# Designing a minibinder for a Roseibium thermonuclease family protein

The target is a thermonuclease family protein from uncultured Roseibium sp.

Target sequence: MWTTEPVRVDRKNQKLPRAPDRRLSEPFPDHIYIPKSVRVSDSATFQVDDDIFRLAFLDPVPPQKVCKTVEGRRWSCGLRARTNLRAMIAGKQIKCRHTGQTEQGVRLVNCEVHFGATLAEDLLRSGSAIIKPDAPAELTKAATVGVETRAGIWGDAEFLNANAGGGP

Starting binder sequence: NKKKKLIEKFVKLLIAAGFSEEEAEDIYKDLMEFYEEEEDISEKEFINFLLNLFKLLMKDKNKDKGEEVDEEVIEYIFKKYIVN

Folding the sequences together gives this model.
């Protein structure tokens, strides 16, 4: 069960160049309780009741994706990416901000998991999702960590070379 | 129940298709966790998931051997072993 309320947010960063604490207006004002039985269809998409949510600026790892270690062992990296998202949200109350909606009615969200960390950042850092080109800088930084540490999907050398430009 | 039995058949299919026991064990664990977490997935959706996973696994394995296997043959083998 979760509640969404209309949020009127003044962009106070224009009036205050640097606010040490965020003002009473929270960046993640929508509190969503995620049941333990939450349906997570892929590493960026989950459903609570009739509402389908997708993490903004991410493409999911397809759940059927297969990765290969440097030793040639195959593993279901898509299922593990999905499990990572589920482990982060199932049975928890998460704080989100709705940022838009797709034409199919999927709600685009950005969600906080812990102080200073969002779901999207943690997924990117662990190589469990793919960043979109128009993502903001903090997501780009998290994605770079995932690539540089060969996390998750980036541990597959063929995938890394094809998608991260391991050298022209 | 029915989906768990499908996973067990799928793992046996992987072994019969020449995947290592280590690979099959890892995939089994991931599928069991997926099944336990996705109580609402229909049997039809789950079978289709397994089929697509099998196709990708076979494609990678055949590429390593320099072999081409028609996707229709892979699909036939899966359906004969899993759905039947």
């Amino acid at each position: 069960m979760w509640t969404t309320e209309p949020v009127r947010v003044d962009r106070k960063n224009q009036k205050l160049p640097r606010a040490p604490d965020r003002r009473l207006s929270e960046p993640f004002p929508d509190h969503i309780y995620i049941p333990k039985s939450v349906r997570v269809s892929d590493s960026a998409t989950f459903q609570v009741d009739d509402d389908i949510f997708r993490l903004a600026f991410l493409d999911p790892v397809p759940p059927q994706k297969v990765c290969k270690t440097v030793e040639g062992r195959r593993w279901s990296c898509g299922l593990r990416a999905r499990t990572n998202l589920r482990a982060m949200i199932a049975g928890k109350q998460i704080k989100c901000r709705h940022t838009g909606q797709t034409e199919q009615g999927v709600r685009l969200v950005n969600c906080e998991v812990h102080f200073g960390a969002t779901l999207a950042e943690d997924l990117l850092r662990s190589g469990s999702a793919i960043i979109k080109p128009d993502a903001p800088a903090e997501l780009t930084k998290a994605a770079t960590v995932g690539v540089e540490t060969r996390a998750g999907i980036w541990g597959d050398a063929e995938f890394l070379n094809a998608n991260a430009g391991g050298g022209p | 129940n029915k989906k768990k039995k499908l996973i067990e058949k799928f793992v046996k299919l992987l072994i019969a298709a020449g995947f290592s026991e280590e690979e099959a064990e890892d995939i089994y664990k991931d599928l069991m966790e997926f099944y336990e977490e996705e109580e609402d997935i229909s049997e039809k959706e789950f079978i289709n998931f397994l089929l697509n996973l099998f196709k990708l696994l076979m494609k990678d394995k055949n590429k390593d051997k320099g072999e081409e296997v028609d996707e229709e043959v892979i699909e036939y083998i899966f359906k004969k072993y899993i759905v039947n």

All structures here are computed, and every statement about binding is a prediction drawn from a modelled interface, not a measurement.

## Trial 1

What happens when binder Glu23, in helix 2, is changed to Leu?

Prediction: The replacement impairs binding. Glu23 lies against target Arg73 and Arg74, forming a salt bridge with Arg74 and a hydrogen bond to its backbone. Leucine touches Arg74 and Trp75 but can make neither polar link, which probably explains the loss. The starting design remains the template, the best design so far.

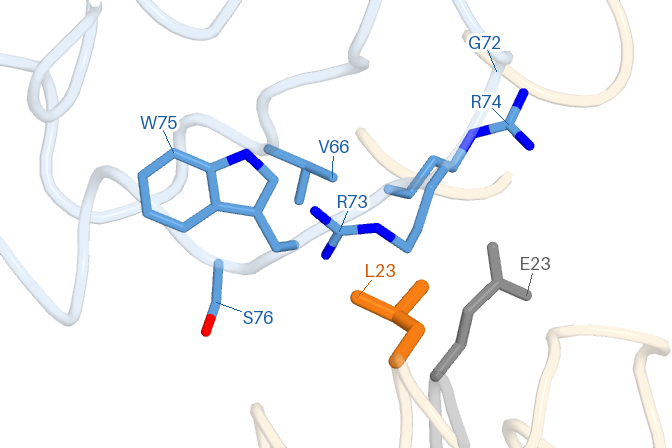
Binder Glu23 to Leu near target Arg73, Arg74 and Trp75, with the old side chain gray, the new one orange and target residues blue. Dashes in these pictures mark polar contacts in a single prediction; a bond that most other predictions lack is treated as absent in the text.

## Trial 2

How does Leu56 to Ile, in the binder's helix 3, affect the interaction?

Prediction: The modelled interaction gets stronger. Leucine rests against target Gln64, while isoleucine reaches both Gln64 and Val66. Branching closer to the backbone may suit this target loop by bringing nonpolar surface against the valine. Ile56 joins the template.

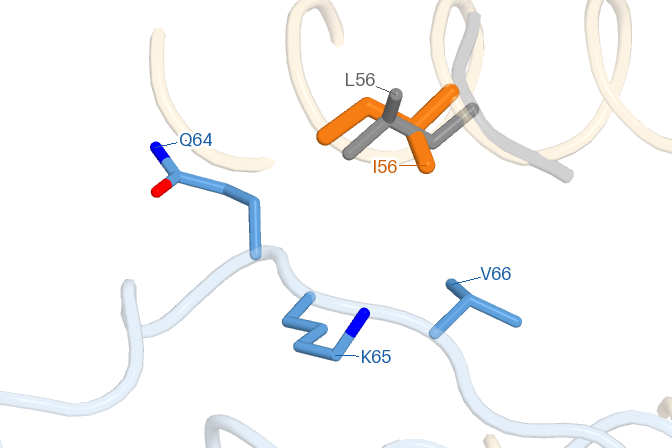
Binder Leu56 to Ile beside target Gln64, Lys65 and Val66.

## Trial 3

What follows from Phe34 to Tyr in binder helix 2 together with Asp60 to Ser in helix 3?

Prediction: The pair boosts binding. Tyrosine keeps the old ring's contacts with target Leu79 and Arg82. Asp60 forms salt bridges with target Lys68 and Arg74, but also sits near the like-charged target Glu158. Serine gives up those bridges and hydrogen-bonds with Arg74, including through backbone. Relief of repulsion may help, although neither replacement is tested alone. Both are carried forward.

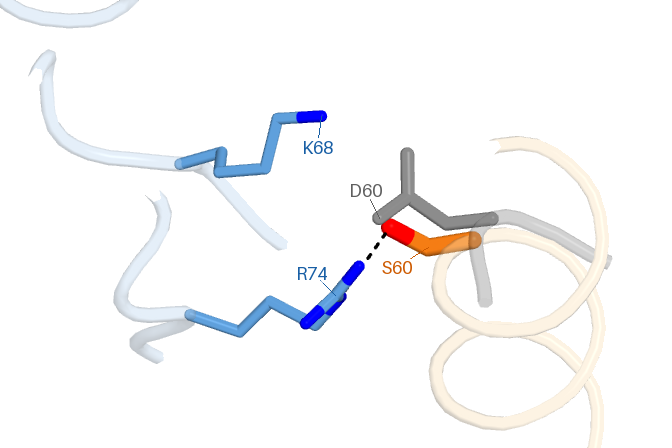
Binder Asp60 to Ser with target Lys68 and Arg74.

## Trial 4

What is the effect of Glu23 to Trp and Glu37 to Arg, both in binder helix 2?

Prediction: Binding is greatly diminished. In the template, Glu23 pairs with target Arg74 and Glu37 with target Arg82. The variant cannot be placed reliably, so its contacts are unknown. Removing these acids and adding a positive charge opposite an arginine-rich surface is a plausible cause. The template stays.

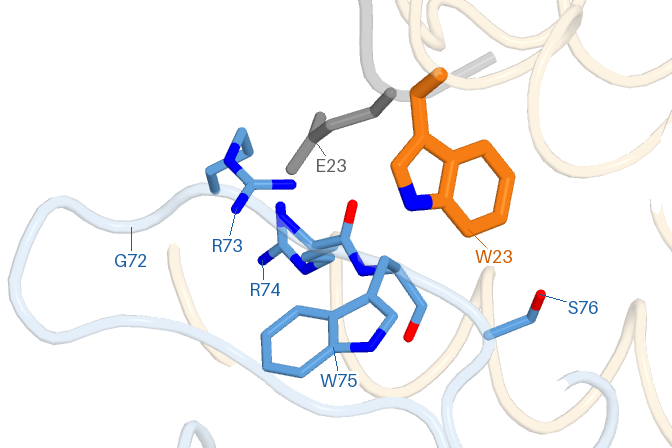
Binder Glu23 to Trp near target Arg73, Arg74 and Trp75.

## Trial 5

How does the binder fare with Glu23 to Phe alone?

Prediction: The effect is negative. Like leucine, phenylalanine meets target Arg74 and Trp75 but loses the salt bridge and backbone hydrogen bond to Arg74. Nearby, binder Glu22 lets go of target Arg73, and binder Asp26 switches from Arg73 to Arg80. Aromatic contact seems a poor substitute for the polar links, and Glu23 is retained.

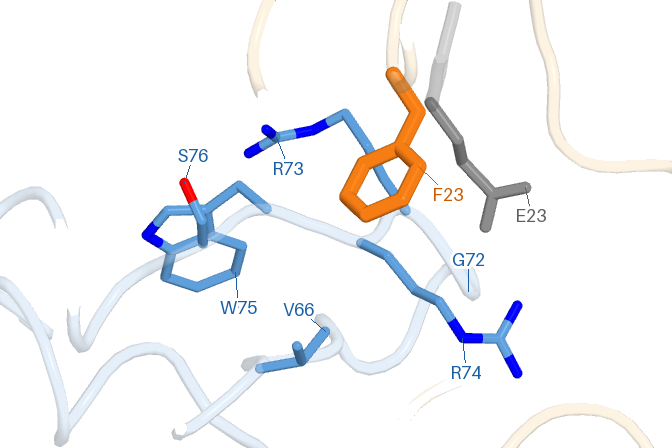
Binder Glu23 to Phe beside target Arg74 and Trp75.

## Trial 6

What comes of Asp30 to Phe in binder helix 2 with Glu45 to His in helix 3?

Prediction: The pair is harmless, with no clear gain. Phe30 gives up the aspartate's hydrogen bond to target Ser76 and salt bridge to Arg80, but keeps touching Leu79 and Arg80 and reaches Thr83. Binder Asp26 takes over hydrogen bonding to Ser76, which may compensate. Binder position 45 goes from grazing target Arg39 to making no persistent contact. Neither replacement is kept.

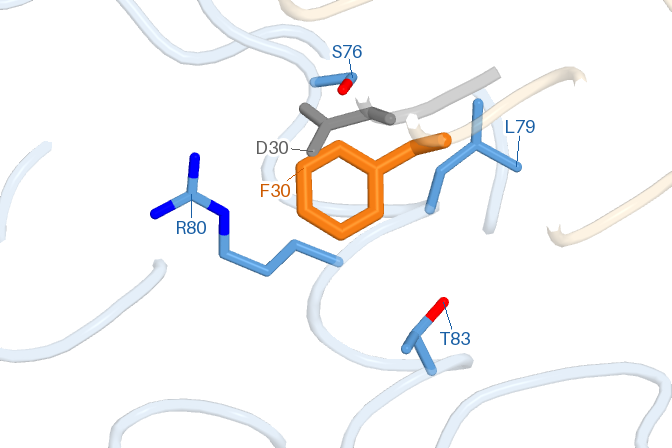
Binder Asp30 to Phe among target Ser76, Leu79, Arg80 and Thr83.

## Trial 7

What if Glu45 and Asp64, both in binder helix 3, each become Trp?

Prediction: The modelled interaction gets much weaker. Neither tryptophan holds a contact with the target. Asp64's salt bridges to target Lys68 and Arg74 disappear, as does the one between binder Lys63 and target Glu158. Since Glu45 is peripheral, position 64 is the likelier cause, though the pair cannot establish that. The template is unchanged.

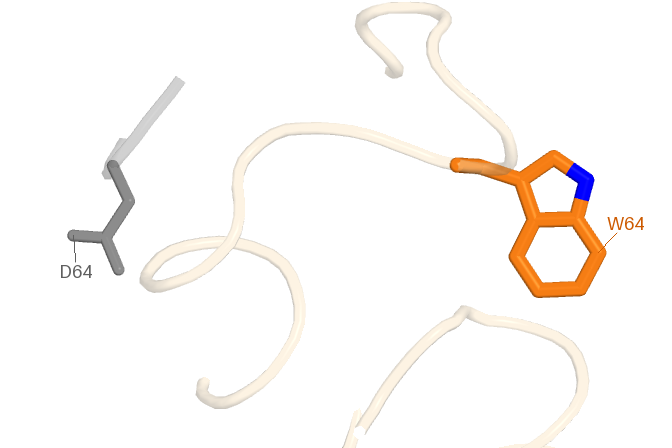
Binder Asp64 to Trp, with the old binder laid onto the new pose and no target residue close enough to draw.

## Trial 8

Does Asp26 to Tyr, in binder helix 2, make a difference?

Prediction: Binding is essentially unchanged. The aspartate's salt bridge with target Arg73 gives way to tyrosine lying against the same residue. Aromatic rings can sit well on arginine, so this may be an even exchange. The template keeps Asp26.

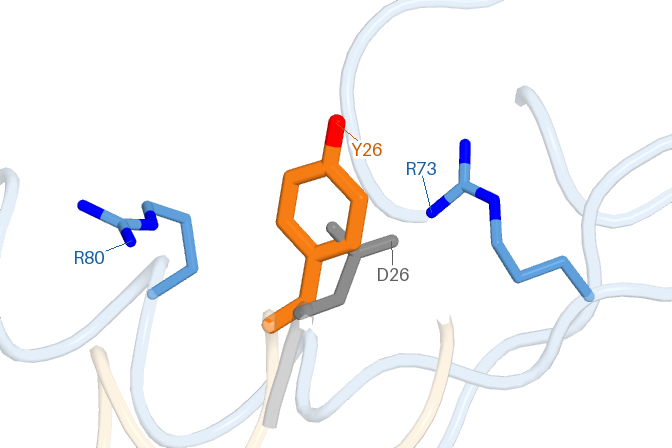
Binder Asp26 to Tyr near target Arg73 and Arg80.

## Trial 9

How do Ile27 to Ser in binder helix 2 and Phe49 to Thr in helix 3 play out?

Prediction: Together they are very harmful. Phe49 spans target Pro63, Gln64 and Leu79, whereas Ile27 only brushes target Ser76. Neither smaller side chain maintains a target contact, and the hydrogen bond from binder Asp30 to Ser76 also goes. Uncovering the nonpolar patch under Phe49 may be costly, but the replacements could also loosen the binder's own core. Both are dropped.

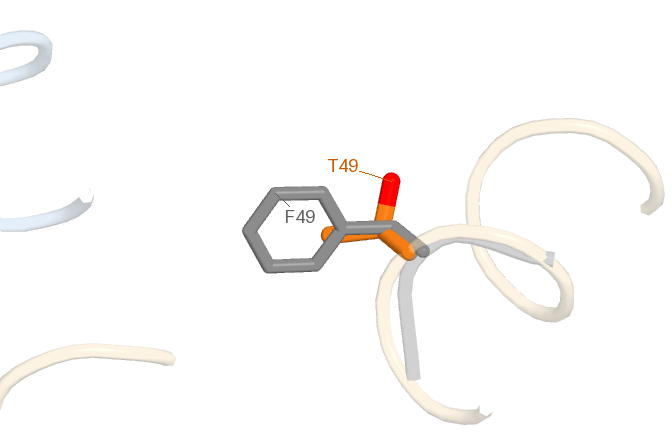
Binder Phe49 to Thr, with the old binder laid onto the new pose and no target residue near enough to show.

## Trial 10

What results from binder Glu23 to Asp combined with Lys63 to Tyr in helix 3?

Prediction: Binding is strongly impaired. The shorter acid keeps the hydrogen bond to the backbone of target Arg74, but its salt bridge moves to Arg73. Tyr63 loses the lysine's bridge to target Glu158 and finds no other partner. Side-chain reach at binder position 23, charge at 63, or both may matter. The template stands.

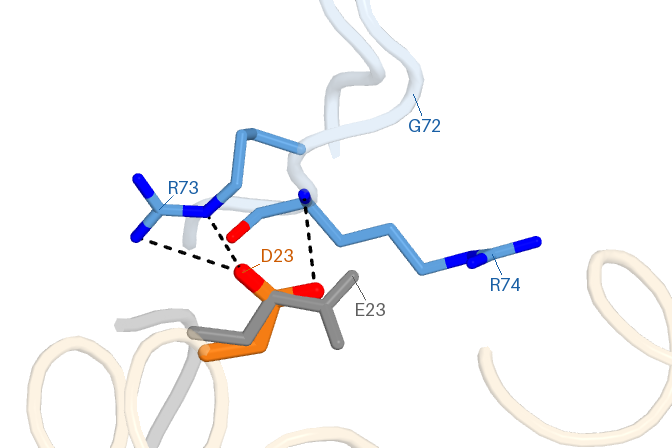
Binder Glu23 to Asp with target Gly72, Arg73 and Arg74.

## Trial 11

How does the binder respond to Glu23 to Met plus Glu38 to Asp, in the loop after helix 2?

Prediction: The effect is strongly negative. Methionine touches target Arg74 without the glutamate's polar links. Glu38 forms salt bridges with target Arg82 and Arg86, while Asp38 hardly reaches Arg82. The charge there is preserved, so the shorter side chain may contribute to the loss. Neither replacement is adopted.

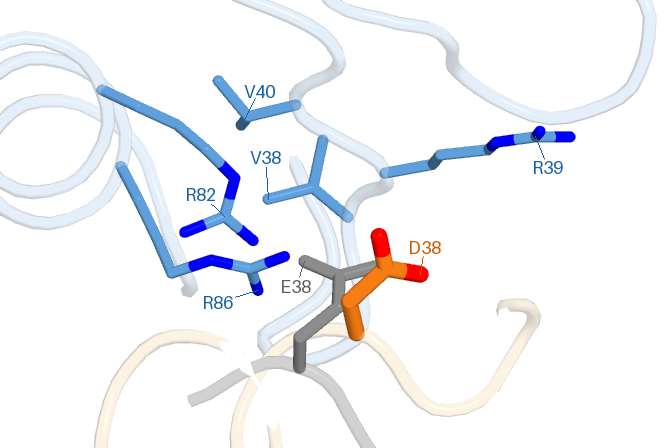
Binder Glu38 to Asp near target Arg39, Arg82 and Arg86.

## Trial 12

What do binder Glu23 to Asn and Glu38 to Lys do together?

Prediction: They diminish binding sharply. Asparagine still hydrogen-bonds to the backbone of target Arg74 but cannot form a salt bridge. Lys38 loses the links to target Arg82 and Arg86, as expected of a positive side chain facing arginines. Lost charge pairing at either site could be responsible, and the template is retained.

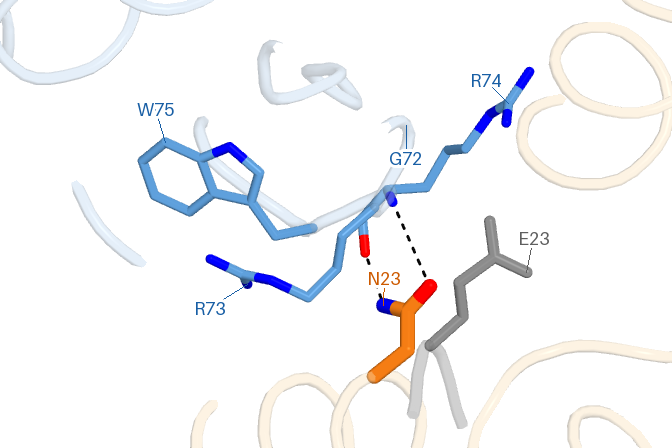
Binder Glu23 to Asn beside target Arg73 and Arg74.

## Trial 13

What is the outcome of binder Glu23 to Gln with Glu45 to Leu?

Prediction: The modelled interaction weakens greatly. Glutamine has glutamate's length without its charge, and here it rests on target Arg73 and loses the links to Arg74. Leu45 gives up a marginal contact with target Arg39. This suggests that shape alone is insufficient at binder position 23, although Leu45 may share the blame. Both are set aside.

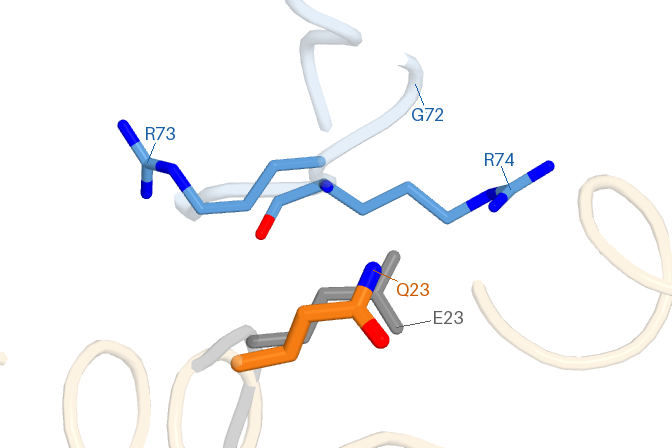
Binder Glu23 to Gln near target Gly72, Arg73 and Arg74.

## Trial 14

What happens with binder Glu23 to Lys and Ser60 to Trp?

Prediction: The combination is highly harmful. Both original residues hydrogen-bond with target Arg74, and the variant has no dependable placement from which to read new contacts. Lysine may repel the arginine, and tryptophan may crowd the space that serine occupies. The template carries on as before.

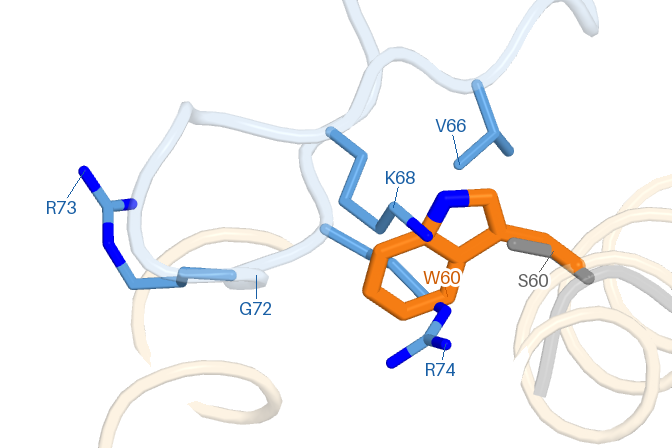
Binder Ser60 to Trp near target Val66, Lys68 and Arg74, with the variant laid onto the earlier design's pose.

## Trial 15

What does Ile56 to Asn, in binder helix 3, do?

Prediction: It improves binding greatly. Isoleucine lies against target Gln64 and Val66. Asparagine keeps the Val66 contact and hydrogen-bonds to the backbone of Gln64. Loops often leave backbone groups available, and satisfying one probably explains the gain, even though binder Glu37 and Glu38 lose polar links to target Arg86. Asn56 enters the template.

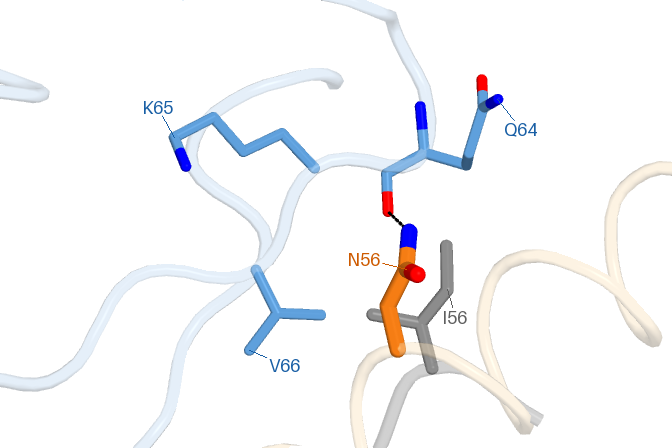
Binder Ile56 to Asn beside target Gln64, Lys65 and Val66.

## Trial 16

How do Val11 to Ala in binder helix 1 and Asp40 to Glu in the loop after helix 2 affect binding?

Prediction: The effect is neutral. Binder position 11 stays clear of the target with either side chain, and the longer Glu40 only skims target Arg39. Both sites appear to lie outside the main interface. Neither replacement is carried forward.

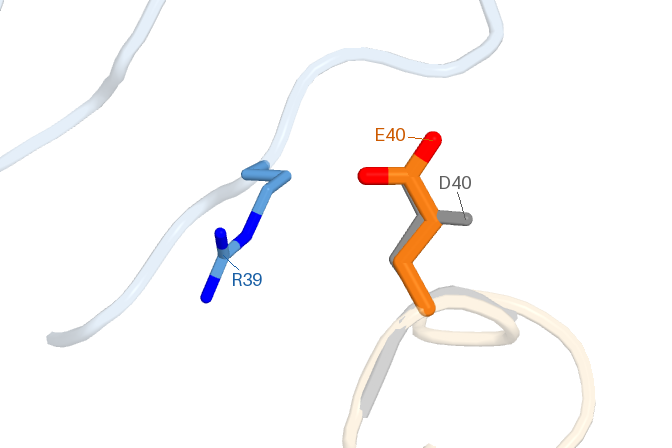
Binder Asp40 to Glu near target Arg39.

## Trial 17

What follows when binder Glu23 to Gln is paired with Asn52 to His in helix 3?

Prediction: The pair impairs binding. His52 touches target Gln64 just as asparagine does. Gln23 makes only faint contact with target Gly72, Arg73 and Arg74, and binder Phe19 slips off Arg74. The missing charge at position 23 is again a likely cause, though it is not isolated. The template stays.

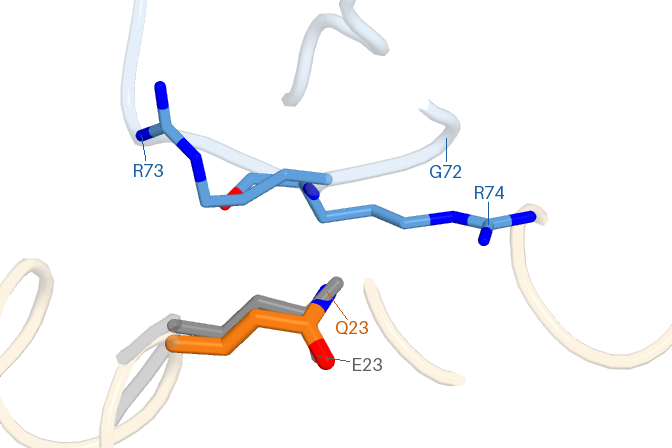
Binder Glu23 to Gln beside target Gly72, Arg73 and Arg74.

## The resulting design

The best design is the template from trial 15, carrying Phe34 to Tyr, Leu56 to Asn (by way of Ile) and Asp60 to Ser. It is predicted to bind far better than the start, and its modelled interface is confident.

Final binder sequence: NKKKKLIEKFVKLLIAAGFSEEEAEDIYKDLMEYYEEEEDISEKEFINFLLNLFKNLMKSKNKDKGEEVDEEVIEYIFKKYIVN

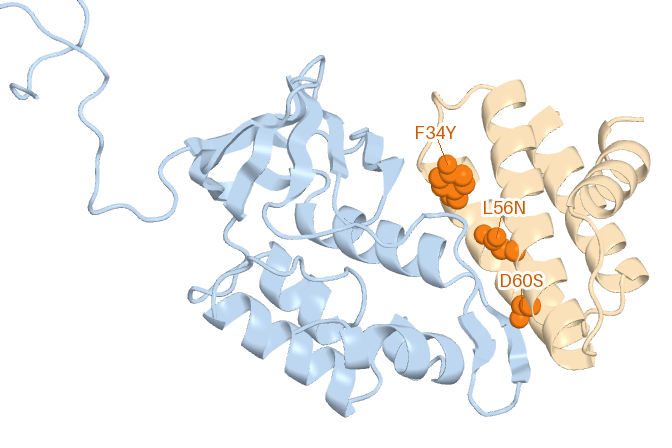
The whole final complex, with the target pale blue, the binder pale orange and side chains that differ from the start as orange spheres.

## What this target wants from a binder

The predictions favor well-placed acids against a largely positive surface. Target Arg74 is the hub, met by binder Phe19, Glu23, Ser60 and Asp64. Glutamate at 23 has the best support: every variant replacing it loses predicted binding, although only Leu and Phe are tested alone. Binder Glu37 and Glu38 pair with target Arg82, Asp64 also pairs with target Lys68, and Lys63 supplies a positive partner for target Glu158.

Along the target's Gln64 to Val66 loop, the predictions favor a compact side chain at binder position 56 that can hydrogen-bond to backbone, with Asn ahead of Ile and Ile ahead of Leu. Around target Leu79, the modelled interface relies on the nonpolar surfaces of binder Leu31, Tyr34 and Phe49. Tyr34 and the small, neutral Ser60 are favored as a pair. Binder positions 26 and 30 appear to tolerate aromatic rings, and 11 and 40 modest changes, without predicted gain.

The predictions argue against removing the charge at binder position 23. From paired replacements, they also caution against shortening Glu23 or Glu38, placing positive residues at 23, 37 or 38, putting tryptophan at 60 or 64, giving up Lys63, and shrinking Ile27 and Phe49.